# A three-helix minibinder against a PTS EIIB type-4 domain

The target was a PTS EIIB type-4 domain-containing protein from Lactobacillales: MTNLIKMLRIDERLVHGQVALIWSHQLQVDHIVVVNDKAANDPIQSASLKMATPPTMKAIVLTRDKAKTLFADPRFNALNSFIVVNNPQDARFVVETGVKIPLVNIGNFGRASKEAAANKKKYTENLRLSDQDVADLQAISDSGTPVAYQIVPDQQKIPLDKLIQKGA

The starting binder had 64 residues: SRQERIDEEELQAIIKYMRKKGASEEEIEEFARQFREKMKENREYRERIGDPFFYYLEDYERGN

Co-folded model of the target and the binder:
């Protein structure tokens, strides 16, 4: 039996050395699919993300539209991969394409800028979410896809419902 | 090879973009060195594993 996608991760830095190495090893994947319109349309950022990927891995950087087409391709079913987005709205988009996602993993998010932080509530040292972010994550969870916070595999996984209780 | 030419054409497009954005020749040379090394690793990995879908993924990236 072939596993398609092992995880969909939300990480505001998309792909960076430590995350790519640790998670690719834990998940036993050899492909990373980045879904981000801005990155896909920026040749420097796209190339930098691919170069940040471990040598045993293949990374591709796609717009939402291209990702939707890829997820519908039966040949993609044969790949061991994980998907990375840099915000909850893009995570919701991916789930709503209908591709099978066993877990939405919340990583580092919401700390990148003072402007973004002004509308975001702190849930952990590494995580800030707006009300809209929570709504999008809740919609994913309500559709039947597990959602949990975990920066690195060694940390305790915190399910969304417990994460949201802490931020209240 | 055909894939080597495709990779080099991509690099030249990125270099043109980097110059437009004001990157120094030193920055461009280092980027090009890293890019060529990584693309060589990718070509060698694909040849070793025999995975035709690997090429298919790149077509999605470039062809859309």
């Amino acid at each position: 039996m072939t596993n398609l996608i092992k995880m969909l991760r939300i990480d505001e830095r998309l792909v960076h050395g430590q995350v790519a190495l640790i998670w690719s090893h834990q998940l036993q994947v050899d492909h990373i699919v980045v879904v981000n319109d801005k990155a896909a349309n920026d040749p420097i950022q796209s190339a930098s993300l691919k170069m940040a990927t471990p040598p045993t891995m293949k990374a591709i950087v796609l717009t939402r539209d291209k990702a939707k087409t890829l997820f519908a391709d039966p040949r993609f079913n044969a790949l061991n991969s994980f998907i990375v987005v840099n915000n909850p709205q893009d995570a919701r988009f991916v789930v709503e394409t209908g591709v099978k996602i066993p877990l939405v993993n919340i990583g580092n998010f919401g700390r990148a800028s003072k402007e973004a932080a002004a509308n975001k509530k702190k849930y952990t040292e590494n995580l800030r979410l707006s009300d809209q972010d929570v709504a999008d994550l809740q919609a994913i969870s309500d559709s039947g896809t597990p959602v949990a916070y975990q920066i690195v595999p060694d940390q305790q996984k915190i399910p969304l419902d417990k994460l949201i209780q802490k931020g209240a | 090879s055909r894939q080597e030419r495709i990779d080099e054409e991509e690099l030249q497009a990125i270099i043109k973009y980097m110059r437009k954005k004001g990157a120094s020749e030193e920055e461009i040379e280092e980027f090009a060195r890293q890019f060529r090394e990584k693309m060589k690793e990718n070509r060698e990995y694909r040849e070793r594993i025999g995975d035709p879908f690997f090429y298919y993924l790149e077509d999605y990236e470039r062809g859309n």

The site had three parts. Binder helices 1 and 2 lay against a target helix bearing Pro43, Ile44, Ala47, Lys50 and Met51. The end of helix 2 followed the target's Pro55 loop toward Lys58. Helix 3 covered target strand residues His31 and Ile60, along with nearby Leu70 and Leu79.

All structures and binding effects here were computed, and none was measured at the bench. Each mutant was made from, and compared with, the best design at that point, called the parent sequence.

## Helix 3 and the surroundings of target Lys58

The first mutant carried L57F, at a binder leucine that rested against target His31, Ile60, Leu70 and Leu79. Put simply, the swap was predicted to make the binder stick less tightly. No reliable bound arrangement emerged, so crowding by the larger ring was only a guess. Leu57 stayed.

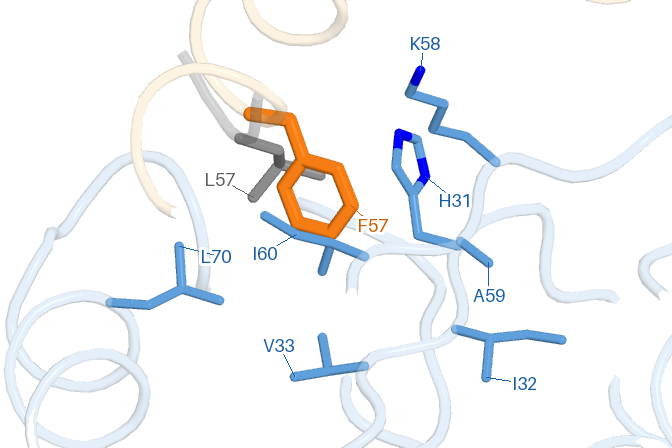
L57F beside target His31, Ile60 and Leu70, with the old side chain gray, the new one orange and target residues blue. Throughout, dashed lines are the polar contacts of just the one model drawn; the text goes by what most predictions agree on, which may be fewer bonds.

Next came R46M with E58S. Binder Arg46 held its positive charge close to that of target Lys58, while binder Glu58 lay against the same lysine in a salt bridge. The predicted outcome was a gain of affinity, and the pair entered the parent sequence. Met46 settled against target Asp30, Met57 and Lys58, Ser58 hydrogen-bonded to the lysine, and binder Asn42 gained a hydrogen bond to the backbone of target Pro55. Trading charge repulsion for nonpolar packing plausibly helped, though neither swap was tested alone.

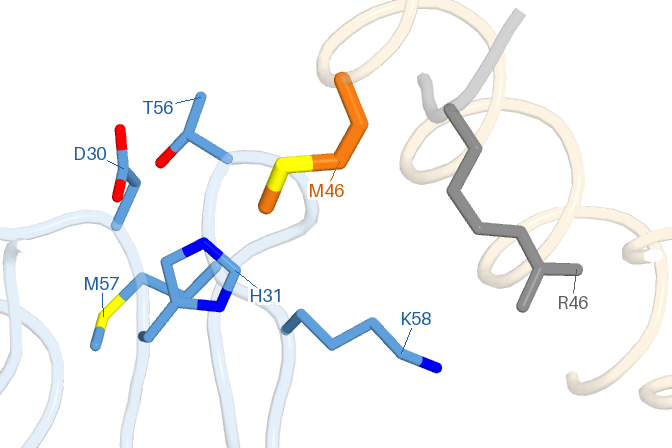
R46M with target Asp30, Met57 and Lys58.

F53Y, F54Y and Y60V changed helix 3 together. Binder Phe53 touched target Arg75, Ala78 and Leu79; Phe54 touched target Lys58; and Tyr60 lay on target Thr69, Leu70 and Asp73, hydrogen-bonding to the last. With these swaps made, predicted binding went up, and all three were carried forward. Tyr53 kept Ala78 and Leu79, Tyr54 kept Lys58, and Val60 sat against target Leu62 and Leu70. A compact nonpolar side chain may have suited those leucines, but the credit belonged to the set.

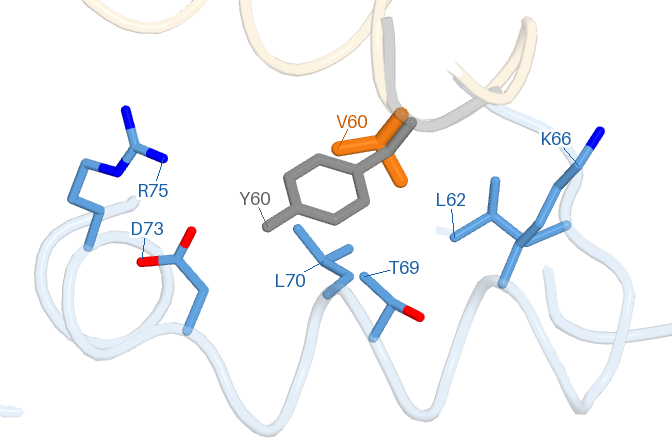
Y60V with target Leu62, Thr69, Leu70 and Asp73.

## Helix 2 along the target loop

The following mutant combined K38N, N42F and Y53W. Binder Lys38 leaned on target Met51 and hydrogen-bonded to target Lys50 and Thr53, mostly through their backbone. Binder Asn42 bonded to the backbone of target Pro55 and Met57, and Tyr53 touched target Ala78 and Leu79. The computed verdict was strongly destabilizing for binding, and the complex could not be modelled with confidence. A short asparagine might not reach as lysine did, and a phenyl ring cannot replace an amide's hydrogen bonds, but the tryptophan could also have contributed.

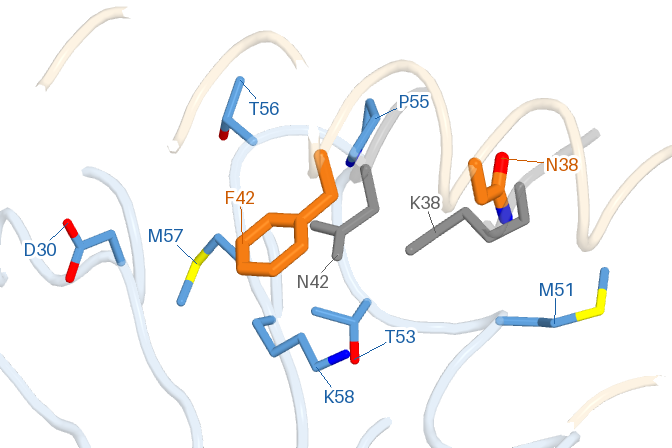
K38N and N42F with target Met51, Thr53, Pro55 and Met57.

M46D replaced the binder methionine lying on target Met57 and Lys58. In short, this binder was expected to stick far less tightly. Its placement was too uncertain to read contacts from. A carboxylate would probably have given up the nonpolar packing while bringing negative charge near target Asp30.

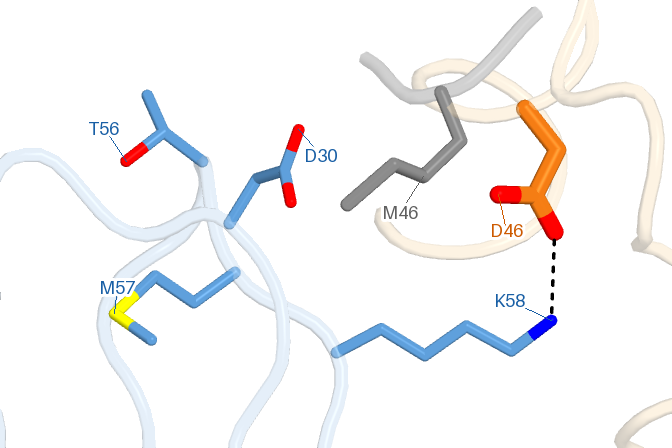
M46D with target Asp30, Met57 and Lys58.

## The target's strands and their margins

Q3I, D51S and Y56R were made together. Binder Gln3 only grazed target Lys58, Asp51 touched and hydrogen-bonded to target His31, and Tyr56 lay across target Leu70, Asp73 and Arg75, with a hydrogen bond to Asp73. The prediction was a large loss of affinity, with no dependable structure of the complex. Arginine beside target Arg75 may have been repelled, and serine may have missed His31, but the effects could not be separated.

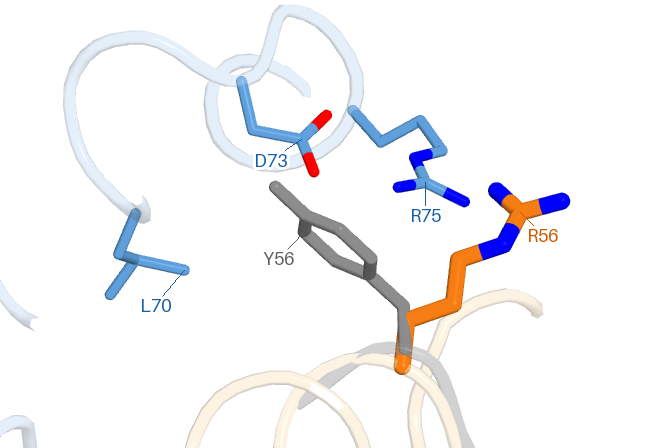
Y56R with target Leu70, Asp73 and Arg75.

L57Y altered the binder leucine that now touched target His31, Lys58, Ile60, Leu70 and Leu79. With tyrosine there, modelled binding went down sharply. The ring kept those partners, added target Val33 and Phe76, and hydrogen-bonded to target Ser81, while binder Asp51 lost its packing against His31. The contacts alone did not explain so large a drop; fitting a bigger ring and burying its hydroxyl may have cost more than they returned.

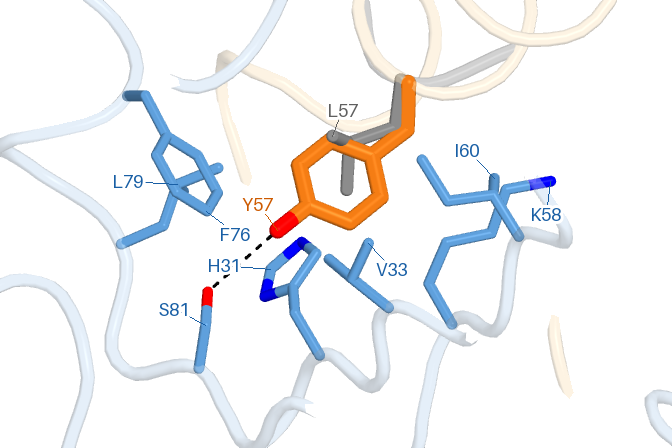
L57Y with target His31, Val33, Phe76 and Ser81.

M46V put a branched side chain where binder Met46 met target Met57 and Lys58. The swap was computed to be strongly destabilizing for binding. Valine made no lasting contact with the target, and binder Lys38 and Asn42 lost their hydrogen bonds to the backbone of target Lys50 and Pro55, respectively. Being nonpolar was apparently not enough: methionine's reach probably helped seat this stretch of helix 2.

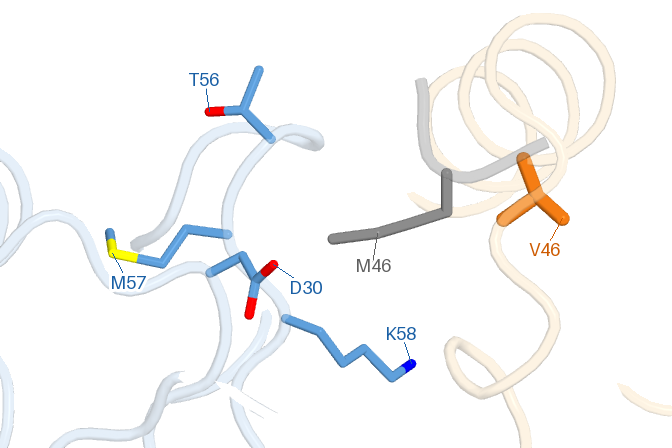
M46V with target Thr56, Met57 and Lys58.

Another mutant paired Q34H with L57Y. Binder Gln34 only brushed target Met51, whereas Leu57 sat in the patch around target His31, Ile60 and Leu79. Put plainly, the pair was predicted to hold on far less tightly, and no trustworthy bound position was found. L57Y had done similar harm alone, so there was no need to blame the histidine.

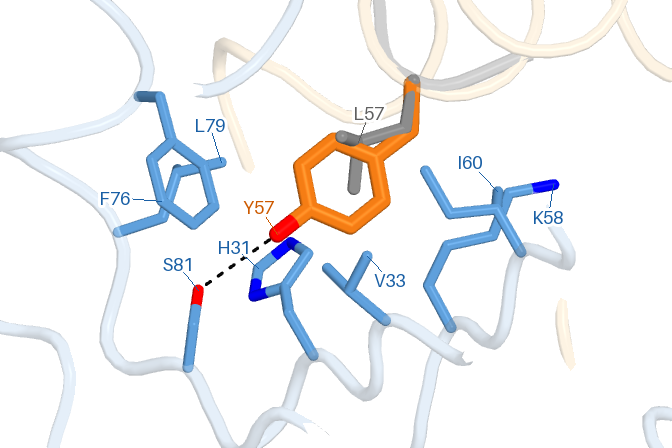
L57Y with target His31, Ile60 and Leu79.

Q3N, Q34I and M46A followed. Binder Gln3 and Gln34 had glancing contacts with target Lys58 and Met51, respectively, and Met46 rested on target Met57 and Lys58. The predicted result was a steep loss of affinity. Ile34 still skimmed Met51, but neither Asn3 nor Ala46 held a steady contact, and binder Asn42 lost its hydrogen bonds to the target backbone. The resemblance to M46V suggested the shortened residue 46 as a cause, without isolating it.

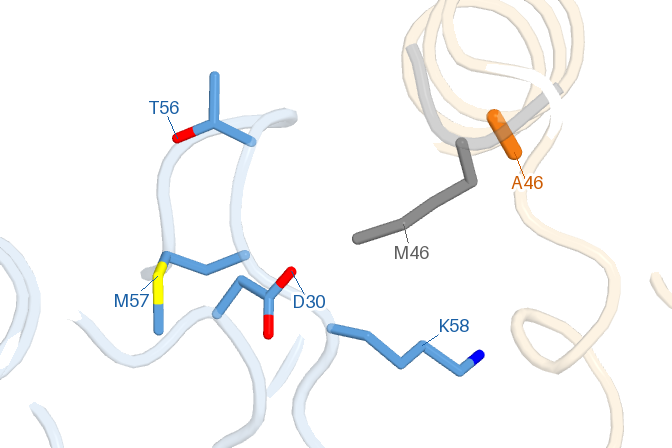
M46A with target Asp30, Thr56, Met57 and Lys58.

S58D changed the binder serine that hydrogen-bonded to target Lys58. Once this swap was made, computed binding fell a long way. Asp58 formed a salt bridge with the lysine, but binder Leu57 lost target Leu70, and Lys38 lost its bond to the backbone of target Lys50. The ion pair may not have repaid the cost of stripping water from a carboxylate, or it may have shifted the binder.

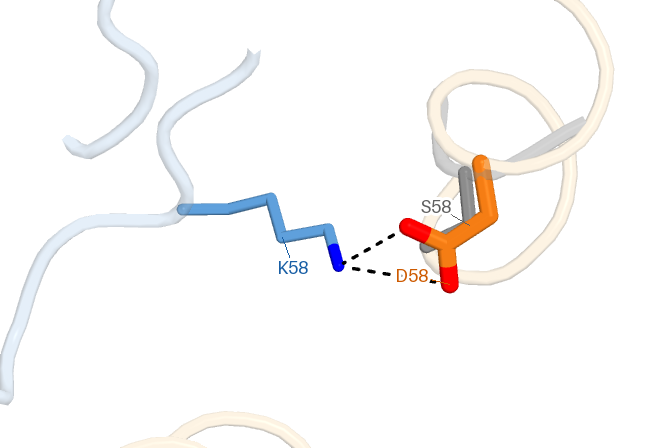
S58D with target Lys58.

M46F was then combined with E61Y. Binder Met46 lay on target Met57 and Lys58. Binder Glu61 formed a salt bridge with target Lys50, touched Ile60 and Leu62, hydrogen-bonded to the Val61 backbone, and bonded through its own backbone to target Lys66. The modelled verdict was severely destabilizing for binding. Phe46 kept methionine's partners and added target Asp30 and Thr56, whereas Tyr61 merely skirted Ile60, Leu62 and Lys66. Losing the glutamate's polar network seemed the likelier cause, although phenylalanine was never tested alone.

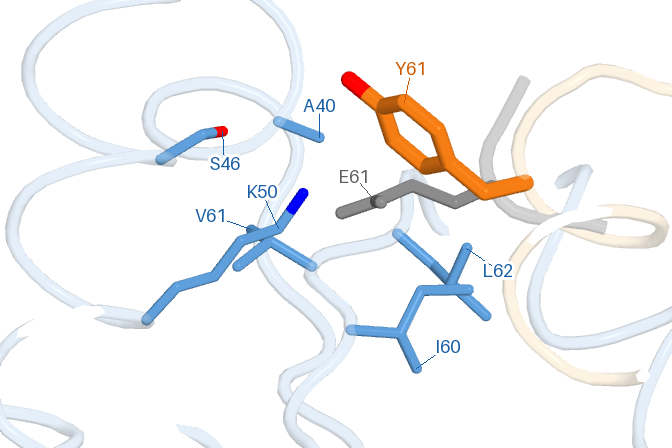
E61Y with target Lys50, Ile60, Val61 and Leu62.

The next mutant joined L57Y to G63Q. Binder Leu57 occupied its patch around target Ile60, and Gly63, in the binder's tail, scarcely reached target Lys66. Simply stated, the binder was expected to grip much more weakly. It had no well-defined place on the target. The result matched the other Tyr57 mutants and said little about the glutamine.

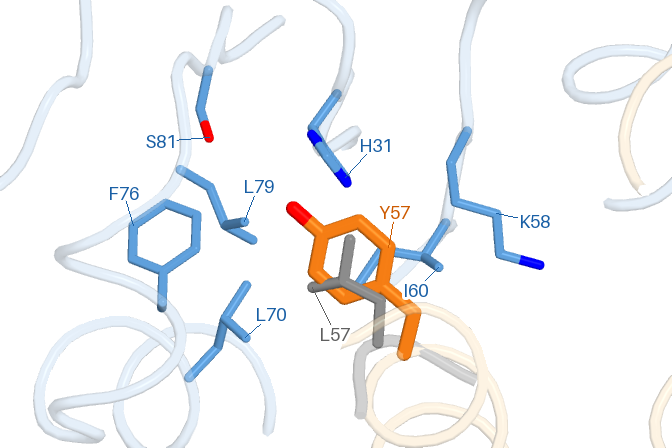
L57Y with target Ile60, Leu70, Phe76 and Leu79.

L57F was also made in this parent sequence, where the leucine touched target His31, Lys58, Ile60, Leu70 and Leu79. The predicted outcome was a loss of affinity. Phe57 reached target Val33, Ala59 and Phe76 but left Leu70, and binder Ile14 and Phe35 came off target Pro43 and Ala47, respectively. The ring's bulk may have displaced the binder, and the milder penalty than tyrosine's fitted an extra cost for the hydroxyl. The parent sequence again stood unchanged.

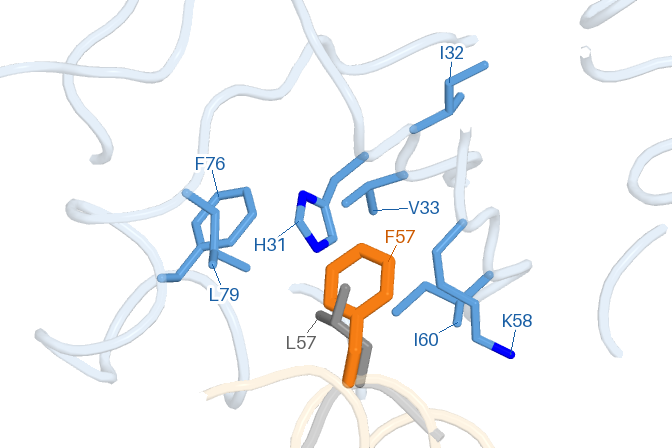
L57F with target His31, Val33, Ile60 and Phe76.

## Helix 1 and the start of helix 3

Y17A came with Y53F, a return to the starting residue at 53. Binder Tyr17 lay on target Pro43 and Ile44, and Tyr53 on target Ala78 and Leu79. When both swaps were made, predicted binding rose, and this became the parent sequence. Both new residues kept the old partners. Binder Lys21 now reached target Ile44 and Glu10 leaned on target Lys50, although Leu57 lost target Leu70. Alanine may have let helix 1 settle closer, but its share could not be told from that of Phe53.

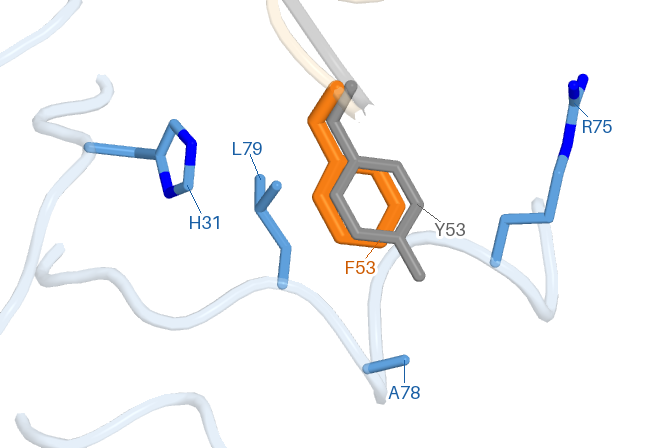
Y53F with target Arg75, Ala78 and Leu79.

I14A trimmed the binder isoleucine touching target Pro43 and Ala47. The computed verdict was stabilizing for binding, and the swap was kept. Ala14 touched only Pro43, which also gained binder Ala13 as a neighbour and lost Ala17. That shift suggested that a smaller side chain let helix 1 sit more comfortably against the proline.

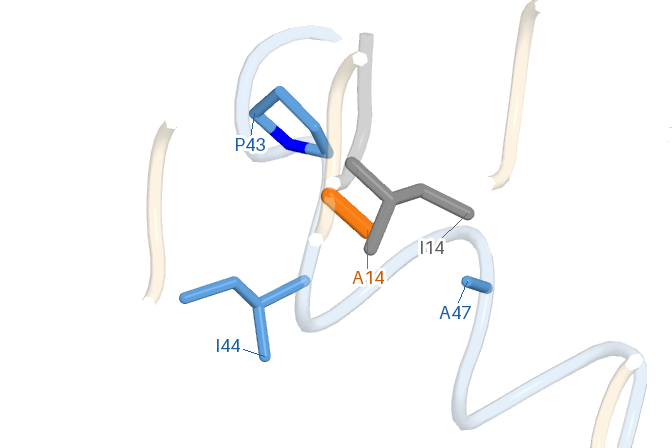
I14A with target Pro43, Ile44 and Ala47.

F53Y and Y54N changed binder Phe53, which touched target Ala78 and Leu79, and Tyr54, which lay on target Lys58. Put simply, this mutant was predicted to stick about as tightly as before, and the parent sequence was retained. Tyr53 touched target Arg75 and Leu79, while Asn54 kept contact with Lys58 and added a hydrogen bond to it. Both positions seemed tolerant of these residues, unless opposing effects had cancelled.

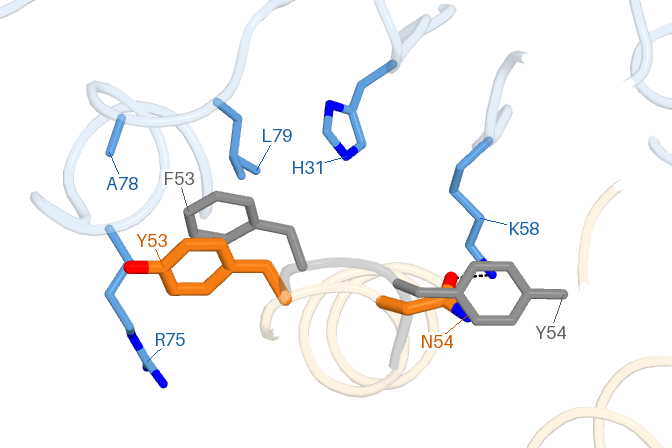
F53Y and Y54N with target Lys58, Arg75, Ala78 and Leu79.

## The whole interface

The best design of the series had this sequence: SRQERIDEEELQAAIKAMRKKGASEEEIEEFARQFREKMKENREYMERIGDPFYYYLSDVERGN

It differed from the start by I14A, Y17A, R46M, F54Y, E58S and Y60V. Its predicted binding was far better, and its interface was modelled with confidence.

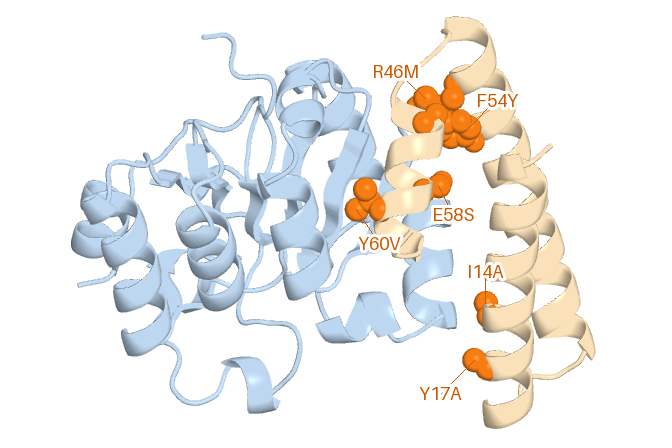
The final complex, with the target pale blue, the binder pale orange and side chains that differ from the start as orange spheres.

On helix 3, the predictions favored leucine at binder position 57 against target His31, Ile60 and Leu79, and a small, neutral serine at 58 beside target Lys58. Combined swaps gave less direct support to valine at 60, tyrosine at 56 by target Asp73, and glutamate at 61 for target Lys50 and the strand backbone. Binder positions 53 and 54 appeared more forgiving.

On helix 2, they favored a long, uncharged methionine at 46, probably helped by binder Lys38 and Asn42 bonding to the target loop, while binder Phe31 and Phe35, never varied, covered target Ala47 and Met51. On helix 1, they favored alanine at 14, and perhaps at 17, opposite target Pro43 and Ile44. The clearest things to avoid in the binder were aromatic rings at 57, short or acidic side chains at 46, and aspartate at 58, even where the swap offered a new hydrogen bond or salt bridge.